User: The target is a blue copper protein-like protein from Caryophyllales.

Target sequence: MNKKLSTIAISYITILIYLGYAQVISSKVYTVGDNHGWGPGNDYSKWAKGKTFYKGDILVFHYAEGYSVDEVDAKRFKKCDSTYSLYSATDGNSSITLKKSGVHYFIGGLFNECSQGMNLTLTVN

Starting nanobody, numbered sequentially along the chain: QVQLVESGGGLVQPGGSLRLSCAASGFTYSIKIMYWVRQAPGKGPEWLSHMTVETGDTKYTDSVKGRFTISRDNAKNTLYLQMNSLKPDDTAVYYCVATVGSGYYIKYWGQGTQVTVSS

Predicted structure:
Amino acid sequence: MNKKLSTIAISYITILIYLGYAQVISSKVYTVGDNHGWGPGNDYSKWAKGKTFYKGDILVFHYAEGYSVDEVDAKRFKKCDSTYSLYSATDGNSSITLKKSGVHYFIGGLFNECSQGMNLTLTVN
Amino acid sequence: QVQLVESGGGLVQPGGSLRLSCAASGFTYSIKIMYWVRQAPGKGPEWLSHMTVETGDTKYTDSVKGRFTISRDNAKNTLYLQMNSLKPDDTAVYYCVATVGSGYYIKYWGQGTQVTVSS
Repeated sequence: MNKKLSTIAISYITILIYLGYAQVISSKVYTVGDNHGWGPGNDYSKWAKGKTFYKGDILVFHYAEGYSVDEVDAKRFKKCDSTYSLYSATDGNSSITLKKSGVHYFIGGLFNECSQGMNLTLTVN
Repeated sequence: QVQLVESGGGLVQPGGSLRLSCAASGFTYSIKIMYWVRQAPGKGPEWLSHMTVETGDTKYTDSVKGRFTISRDNAKNTLYLQMNSLKPDDTAVYYCVATVGSGYYIKYWGQGTQVTVSS
């Protein structure tokens, strides 16, 4: 009785460890712009090139005082318009979890920073 | 109806002081962040300061640190900017901005108040 229960419990524990380990491995944290951070005058399409994003991945934005990060829809992204956004932060260190598949659009600033390169498009699988 | 109304601008001599007010009314959703920005003639707009309403945390641009103070009277739903040691370079239209959120974030702008610093 105890020998059969030990064998079954070890198998379940191994499966649970594997499933938990797989969940930890599947989420990835990206620092947007790496050491350059989030600001005008950078090319974030270059930063995103070669990266694959999945639901559960986390974007971390580091930026100076006076900047922001806003997640917007496609129309507003094209206009660099942050007047209506899905997410808005100004705290200089923002973490955003990618919860939905599809194209995501991020812009910076209240003013012309977005048109100066403070923008990012990426696709979440 | 949602409104942000700035007041307290005017003409002042260099070294003088002004206190700007921004009265917020008609908001259905909570205000998350309030800002002061300005635009001088022939220059791009400039962020000066903001306050995170929930925490009271404040931030300032370097050019106004030590001279300008942002504050808020929660009972009156009014944002203030105390401006001391004013310089001619502070001449601008000053705007109040509020970010309002409840699932989505909307930014509202006031119409501005003129500050002129001149001898």

Reply: Every structure and binding outcome here is computed rather than measured.

User: Binder Tyr105, in CDR3, pairs backbones with target Ser85 and rests against Leu86, Tyr87 and Ser88. What does Tyr105 to Gln do?

Reply: It is expected to hurt badly. No reliable pose emerges, probably because a flexible polar side chain cannot replace the ring's broad contact with this strand.

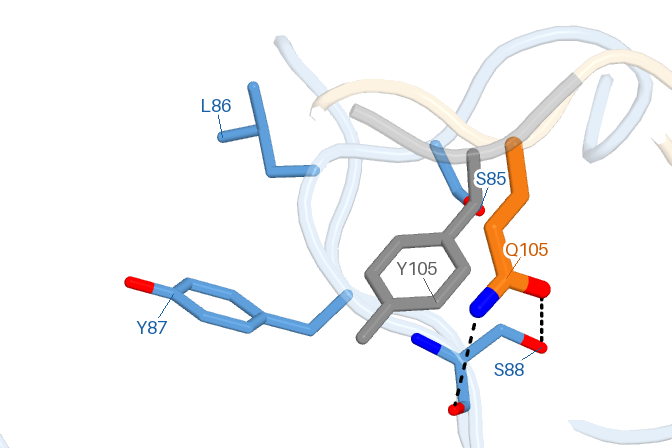
Tyr105 to Gln beside target Ser85 through Ser88, with the old side chain gray, the new one orange and the target blue. The close-ups each come from a single predicted structure, whose polar contacts are dashed; the text counts only contacts that most of the models share.

User: Next door, binder Ile106 leans on target Tyr84. What about Ile106 to Phe?

Reply: The mutant is expected to be a much weaker binder. Its placement is uncertain, so contacts cannot explain why.

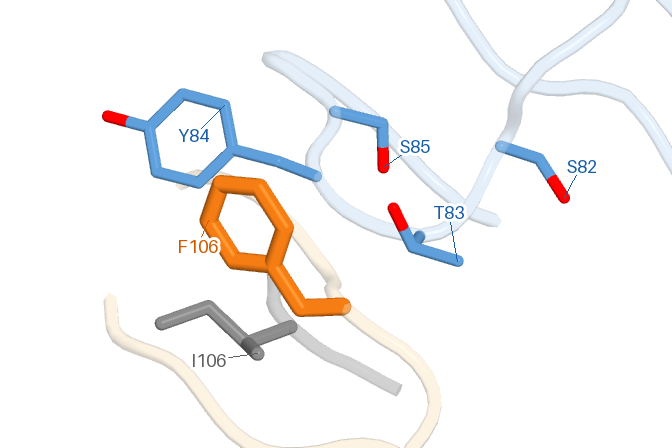
Ile106 to Phe, overlaid on the starting pose near target Tyr84.

User: And Tyr105 to Trp, at the binder residue lying along target Ser85 through Ser88?

Reply: That is predicted to diminish binding. The backbone bond and the contacts with Tyr87 and Ser88 survive, but Leu86 is lost, suggesting the larger ring fits less well. The starting design remains the current lead.

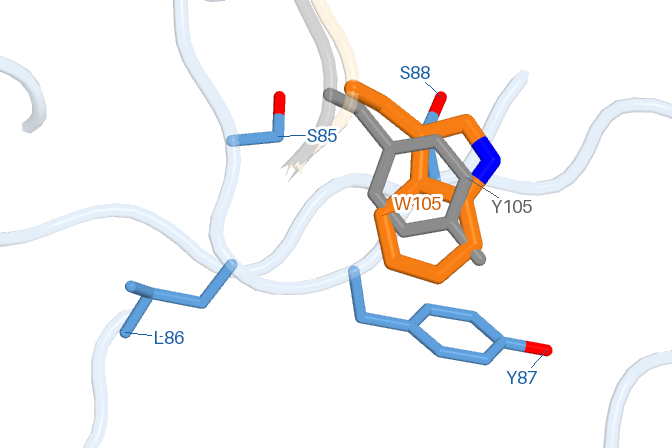
Tyr105 to Trp beside target Ser85 through Ser88.

User: Binder Thr52, in CDR2, has no lasting contact with the target. How does Thr52 to Asn fare?

Reply: It is expected to help, and this mutant becomes the current lead. Asn52 makes no consistent contact either, so the interface offers no explanation.

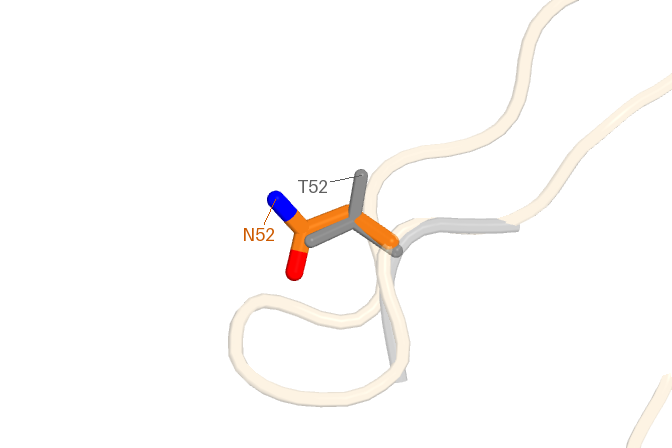
Thr52 to Asn, with no target residue close enough to draw.

User: Binder Ile33 in CDR1 grazes target Thr90, while in CDR3 Thr99 brushes Ser88 and Ile106 meets Tyr84. What if we combine Ile33 to Phe, Thr99 to Leu and Ile106 to Val?

Reply: Binding is predicted to diminish sharply. The nanobody docks differently: Phe33 meets target Glu65, Leu99 meets Thr90 and Leu110, and Val106 loses Tyr84. Added bulk may displace it, but no single mutation can be blamed.

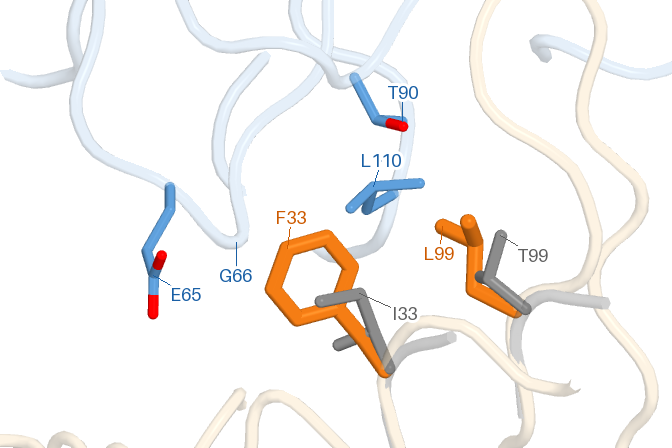
Ile33 to Phe and Thr99 to Leu near target Glu65, Gly66, Thr90 and Leu110, with the old binder overlaid on the new pose.

User: What about Ile33 to Asp alone, at that light contact with target Thr90?

Reply: It is expected to hurt greatly, and no dependable pose is found. These surroundings may leave the new charge without a hydrogen-bond partner.

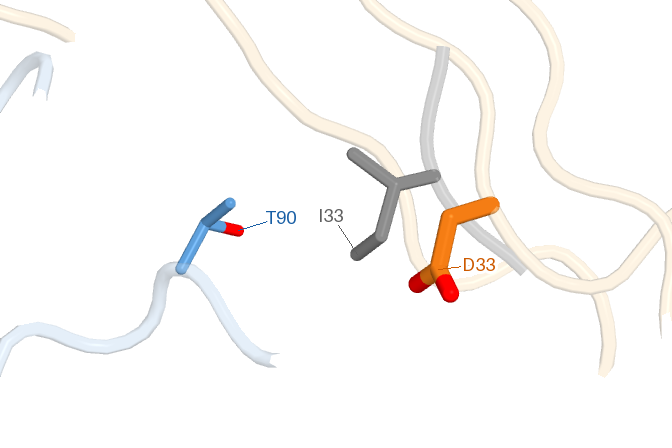
Ile33 to Asp near target Thr90.

User: Binder Tyr104, Tyr105 and Ile106 together cover target Tyr84 through Ser88. What follows from Tyr104 to Phe, Tyr105 to Gln and Ile106 to Leu?

Reply: A far weaker binder is expected, with no settled pose. Gln105 was already predicted to be damaging alone, so this says little about the other two.

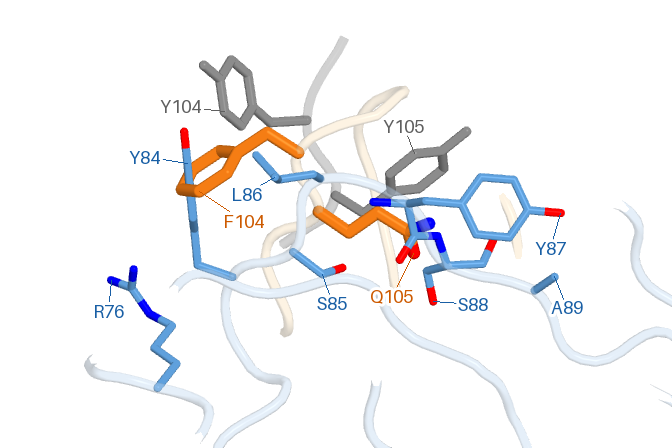
Tyr104 to Phe and Tyr105 to Gln, overlaid on the lead's pose along target Tyr84 through Ala89.

User: Binder Ile33 skims target Thr90, and Tyr35, also in CDR1, presses on Thr90 and Leu110. In CDR3, Lys107 forms a salt bridge with target Asp70, hydrogen-bonds to Ser82, Thr83 and Ser88, and touches Leu110. What about Ile33 to Asp, Tyr35 to Gln and Lys107 to Arg?

Reply: The combination is predicted to boost binding and becomes the current lead. Asp33 hydrogen-bonds to target Thr90, while Gln35 only brushes Thr90 and Leu110. Arg107 keeps lysine's contacts and adds a bond to the Ser82 side chain, as suits its several hydrogen-bond donors. Binder Lys32 and His50 also gain bonds, to the Ser88 backbone and Thr90 respectively. Since Asp33 fared poorly alone, it apparently depends on at least one companion mutation.

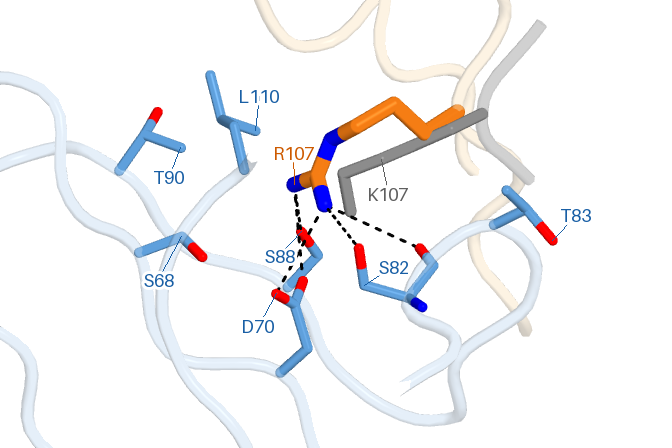
Lys107 to Arg among target Asp70, Ser82, Thr83, Ser88 and Leu110.

User: In the binder's CDR3, Gly101 has no stable target contact, while Tyr104 and Ile106 flank target Tyr84. How about Gly101 to Ile, Tyr104 to Leu and Ile106 to Val?

Reply: This mutant is expected to be a stronger binder and takes over as the current lead. Leu104 reaches both Tyr84 and Leu86, Val106 stays on Tyr84, and Ile101 finds no regular partner. Binder Lys32 loses its hydrogen bond. Compact nonpolar side chains may suit this hydrophobic patch, though the credit cannot be divided.

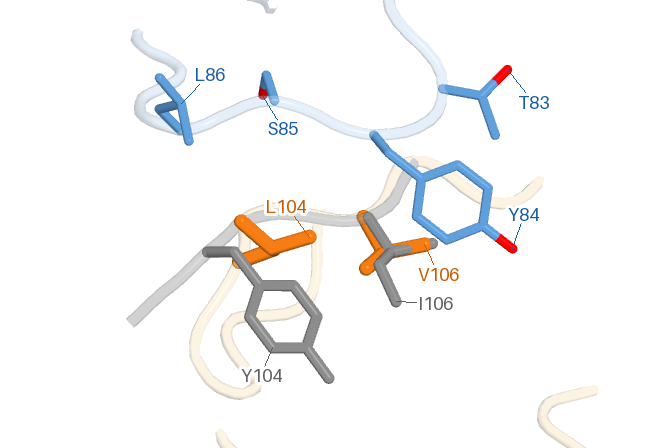
Tyr104 to Leu and Ile106 to Val beside target Tyr84 and Leu86.

User: Binder Lys32, in CDR1, now skims target Ser88 through Thr90, Val106 touches Tyr84, and Arg107 pairs with Asp70. What of Lys32 to Thr, Val106 to Ile and Arg107 to Gln?

Reply: They are expected to hurt severely, leaving no trustworthy pose. Neutral glutamine cannot form the salt bridge, a plausible cause that is not tested separately.

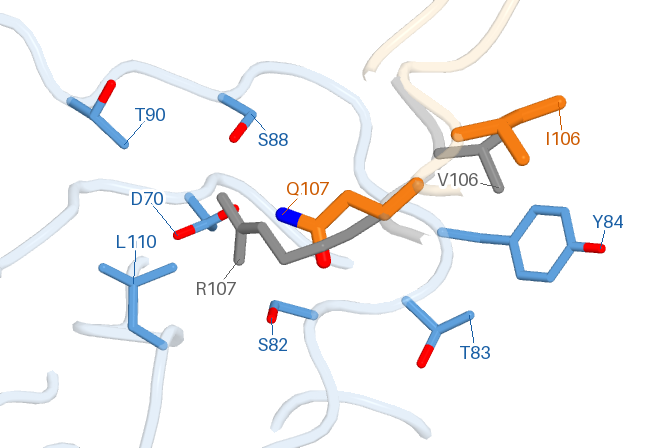
Arg107 to Gln and Val106 to Ile near target Asp70 and Tyr84.

User: Take binder Lys32 near target Ser88, Tyr105 along the strand and Arg107 at Asp70. What do Lys32 to Glu, Tyr105 to Phe and Arg107 to Gly do?

Reply: A steep drop in binding is predicted, and the pose is unresolved. Glycine removes the side chain that reaches Asp70, Ser82 and Ser88, which could be enough, so Phe105 cannot be judged.

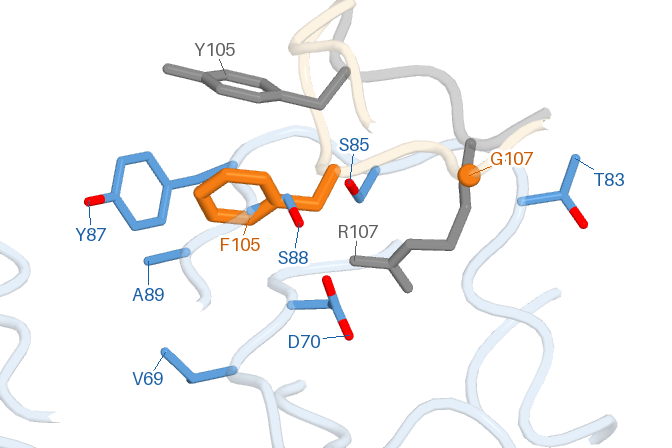
Tyr105 to Phe and Arg107 to Gly, overlaid on the lead's pose near target Asp70, Tyr87 and Ser88.

User: And Lys32 to Thr, Leu104 to Asn and Arg107 to Ser, at the binder's contacts with target Ser88, Tyr84 and Asp70?

Reply: This is expected to be a much weaker binder, with no convincing placement. Serine is short and uncharged, and asparagine is polar for the Tyr84 and Leu86 patch. Every mutant lacking a positive charge at 107 also changes Lys32, however, so those effects remain entangled.

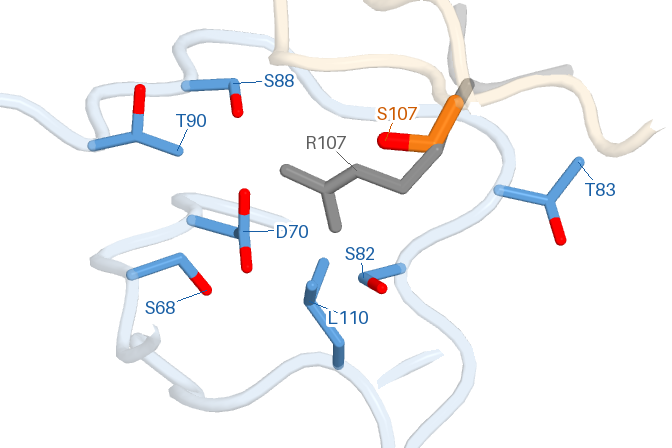
Arg107 to Ser, overlaid on the lead's pose near target Asp70, Ser82 and Ser88.

User: Binder Gln35 brushes target Thr90 and Leu110, Leu104 covers Tyr84 and Leu86, and Val106 meets Tyr84. What about Gln35 to Tyr, Leu104 to Tyr and Val106 to Ile?

Reply: Restoring these starting residues is predicted to diminish binding greatly. Tyr104 adds target Ser85 to its contacts and Ile106 keeps Tyr84, but Tyr35 only grazes Thr90, and binder Asp33 loses its bond there. The trouble may lie around Thr90.

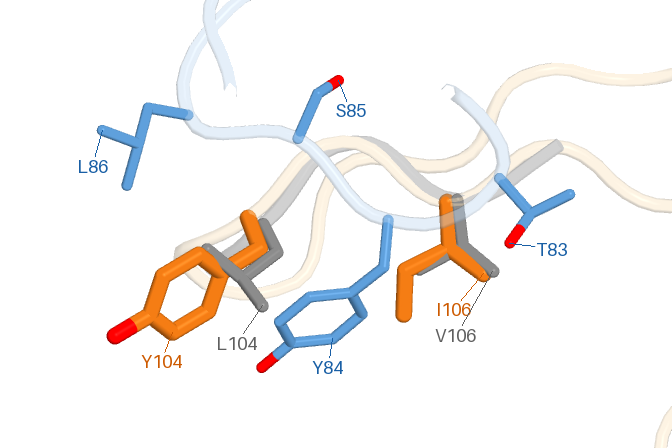
Leu104 to Tyr and Val106 to Ile beside target Thr83 through Leu86.

User: What does Val106 to Tyr do at the binder's contact with target Tyr84?

Reply: It is expected to leave binding about the same, so the current lead stands. Tyr106 still rests on Tyr84. A ring apparently fits here, so size alone seems not to explain the Phe106 result in the starting design.

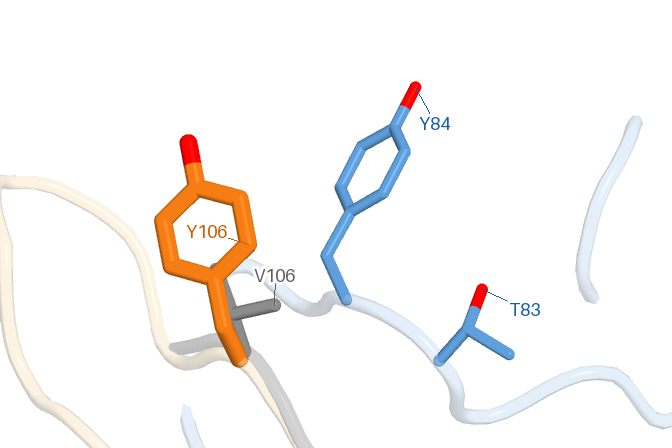
Val106 to Tyr near target Thr83 and Tyr84.

User: And Gln35 to Tyr alone, where the binder lightly touches target Thr90 and Leu110?

Reply: It is expected to hurt substantially. Tyr35 sits against Thr90 and hydrogen-bonds to it, while binder Asp33 again loses its own bond. The ring probably keeps the aspartate from its partner, which would also explain why Asp33 fared poorly when first placed beside Tyr35.

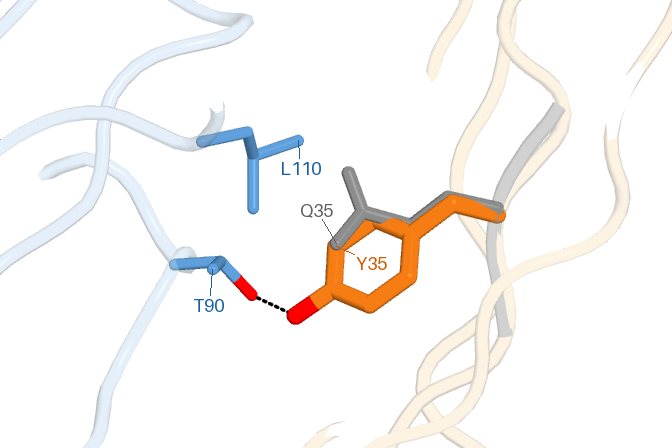
Gln35 to Tyr near target Thr90 and Leu110.

User: Which design comes out best overall?

Reply: The current lead, carrying Ile33 to Asp, Tyr35 to Gln, Thr52 to Asn, Gly101 to Ile, Tyr104 to Leu, Ile106 to Val and Lys107 to Arg. It is expected to be a far stronger binder than the start, with a confidently modelled interface.

Its sequence: QVQLVESGGGLVQPGGSLRLSCAASGFTYSIKDMQWVRQAPGKGPEWLSHMNVETGDTKYTDSVKGRFTISRDNAKNTLYLQMNSLKPDDTAVYYCVATVISGLYVRYWGQGTQVTVSS

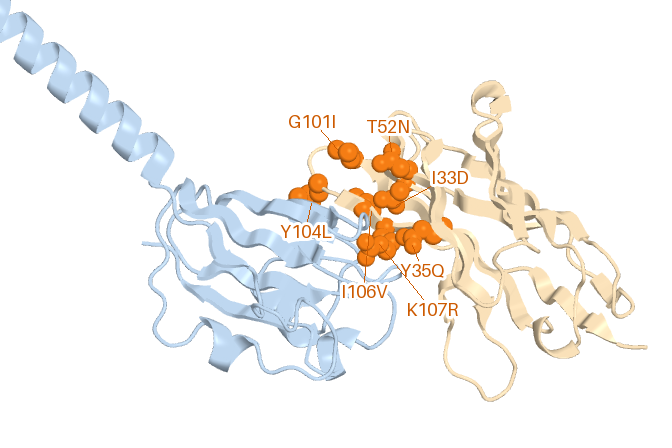
The whole complex, with the target pale blue, the binder pale orange and the mutated side chains as orange spheres.

User: What does this target want from a binder?

Reply: The predictions favor a CDR3 that pairs backbones with target Thr83 and Ser85. They favor tyrosine at binder position 105, leucine and valine at 104 and 106 around target Tyr84, with tyrosine tolerated at 106, and a long, positive side chain at 107 facing Asp70. Target Thr90 takes hydrogen bonds from binder Asp33 and His50, with Gln35 alongside. Asn52 is favored without a visible contact.

Framework contacts persist but are untested: binder Val37, Pro45 and Trp109 against target Phe111, and Trp47 against Glu65 and Gly66.

The predictions argue against Gln or Trp at binder position 105, against Tyr35 together with Asp33 and, less directly, against removing the positive charge at 107.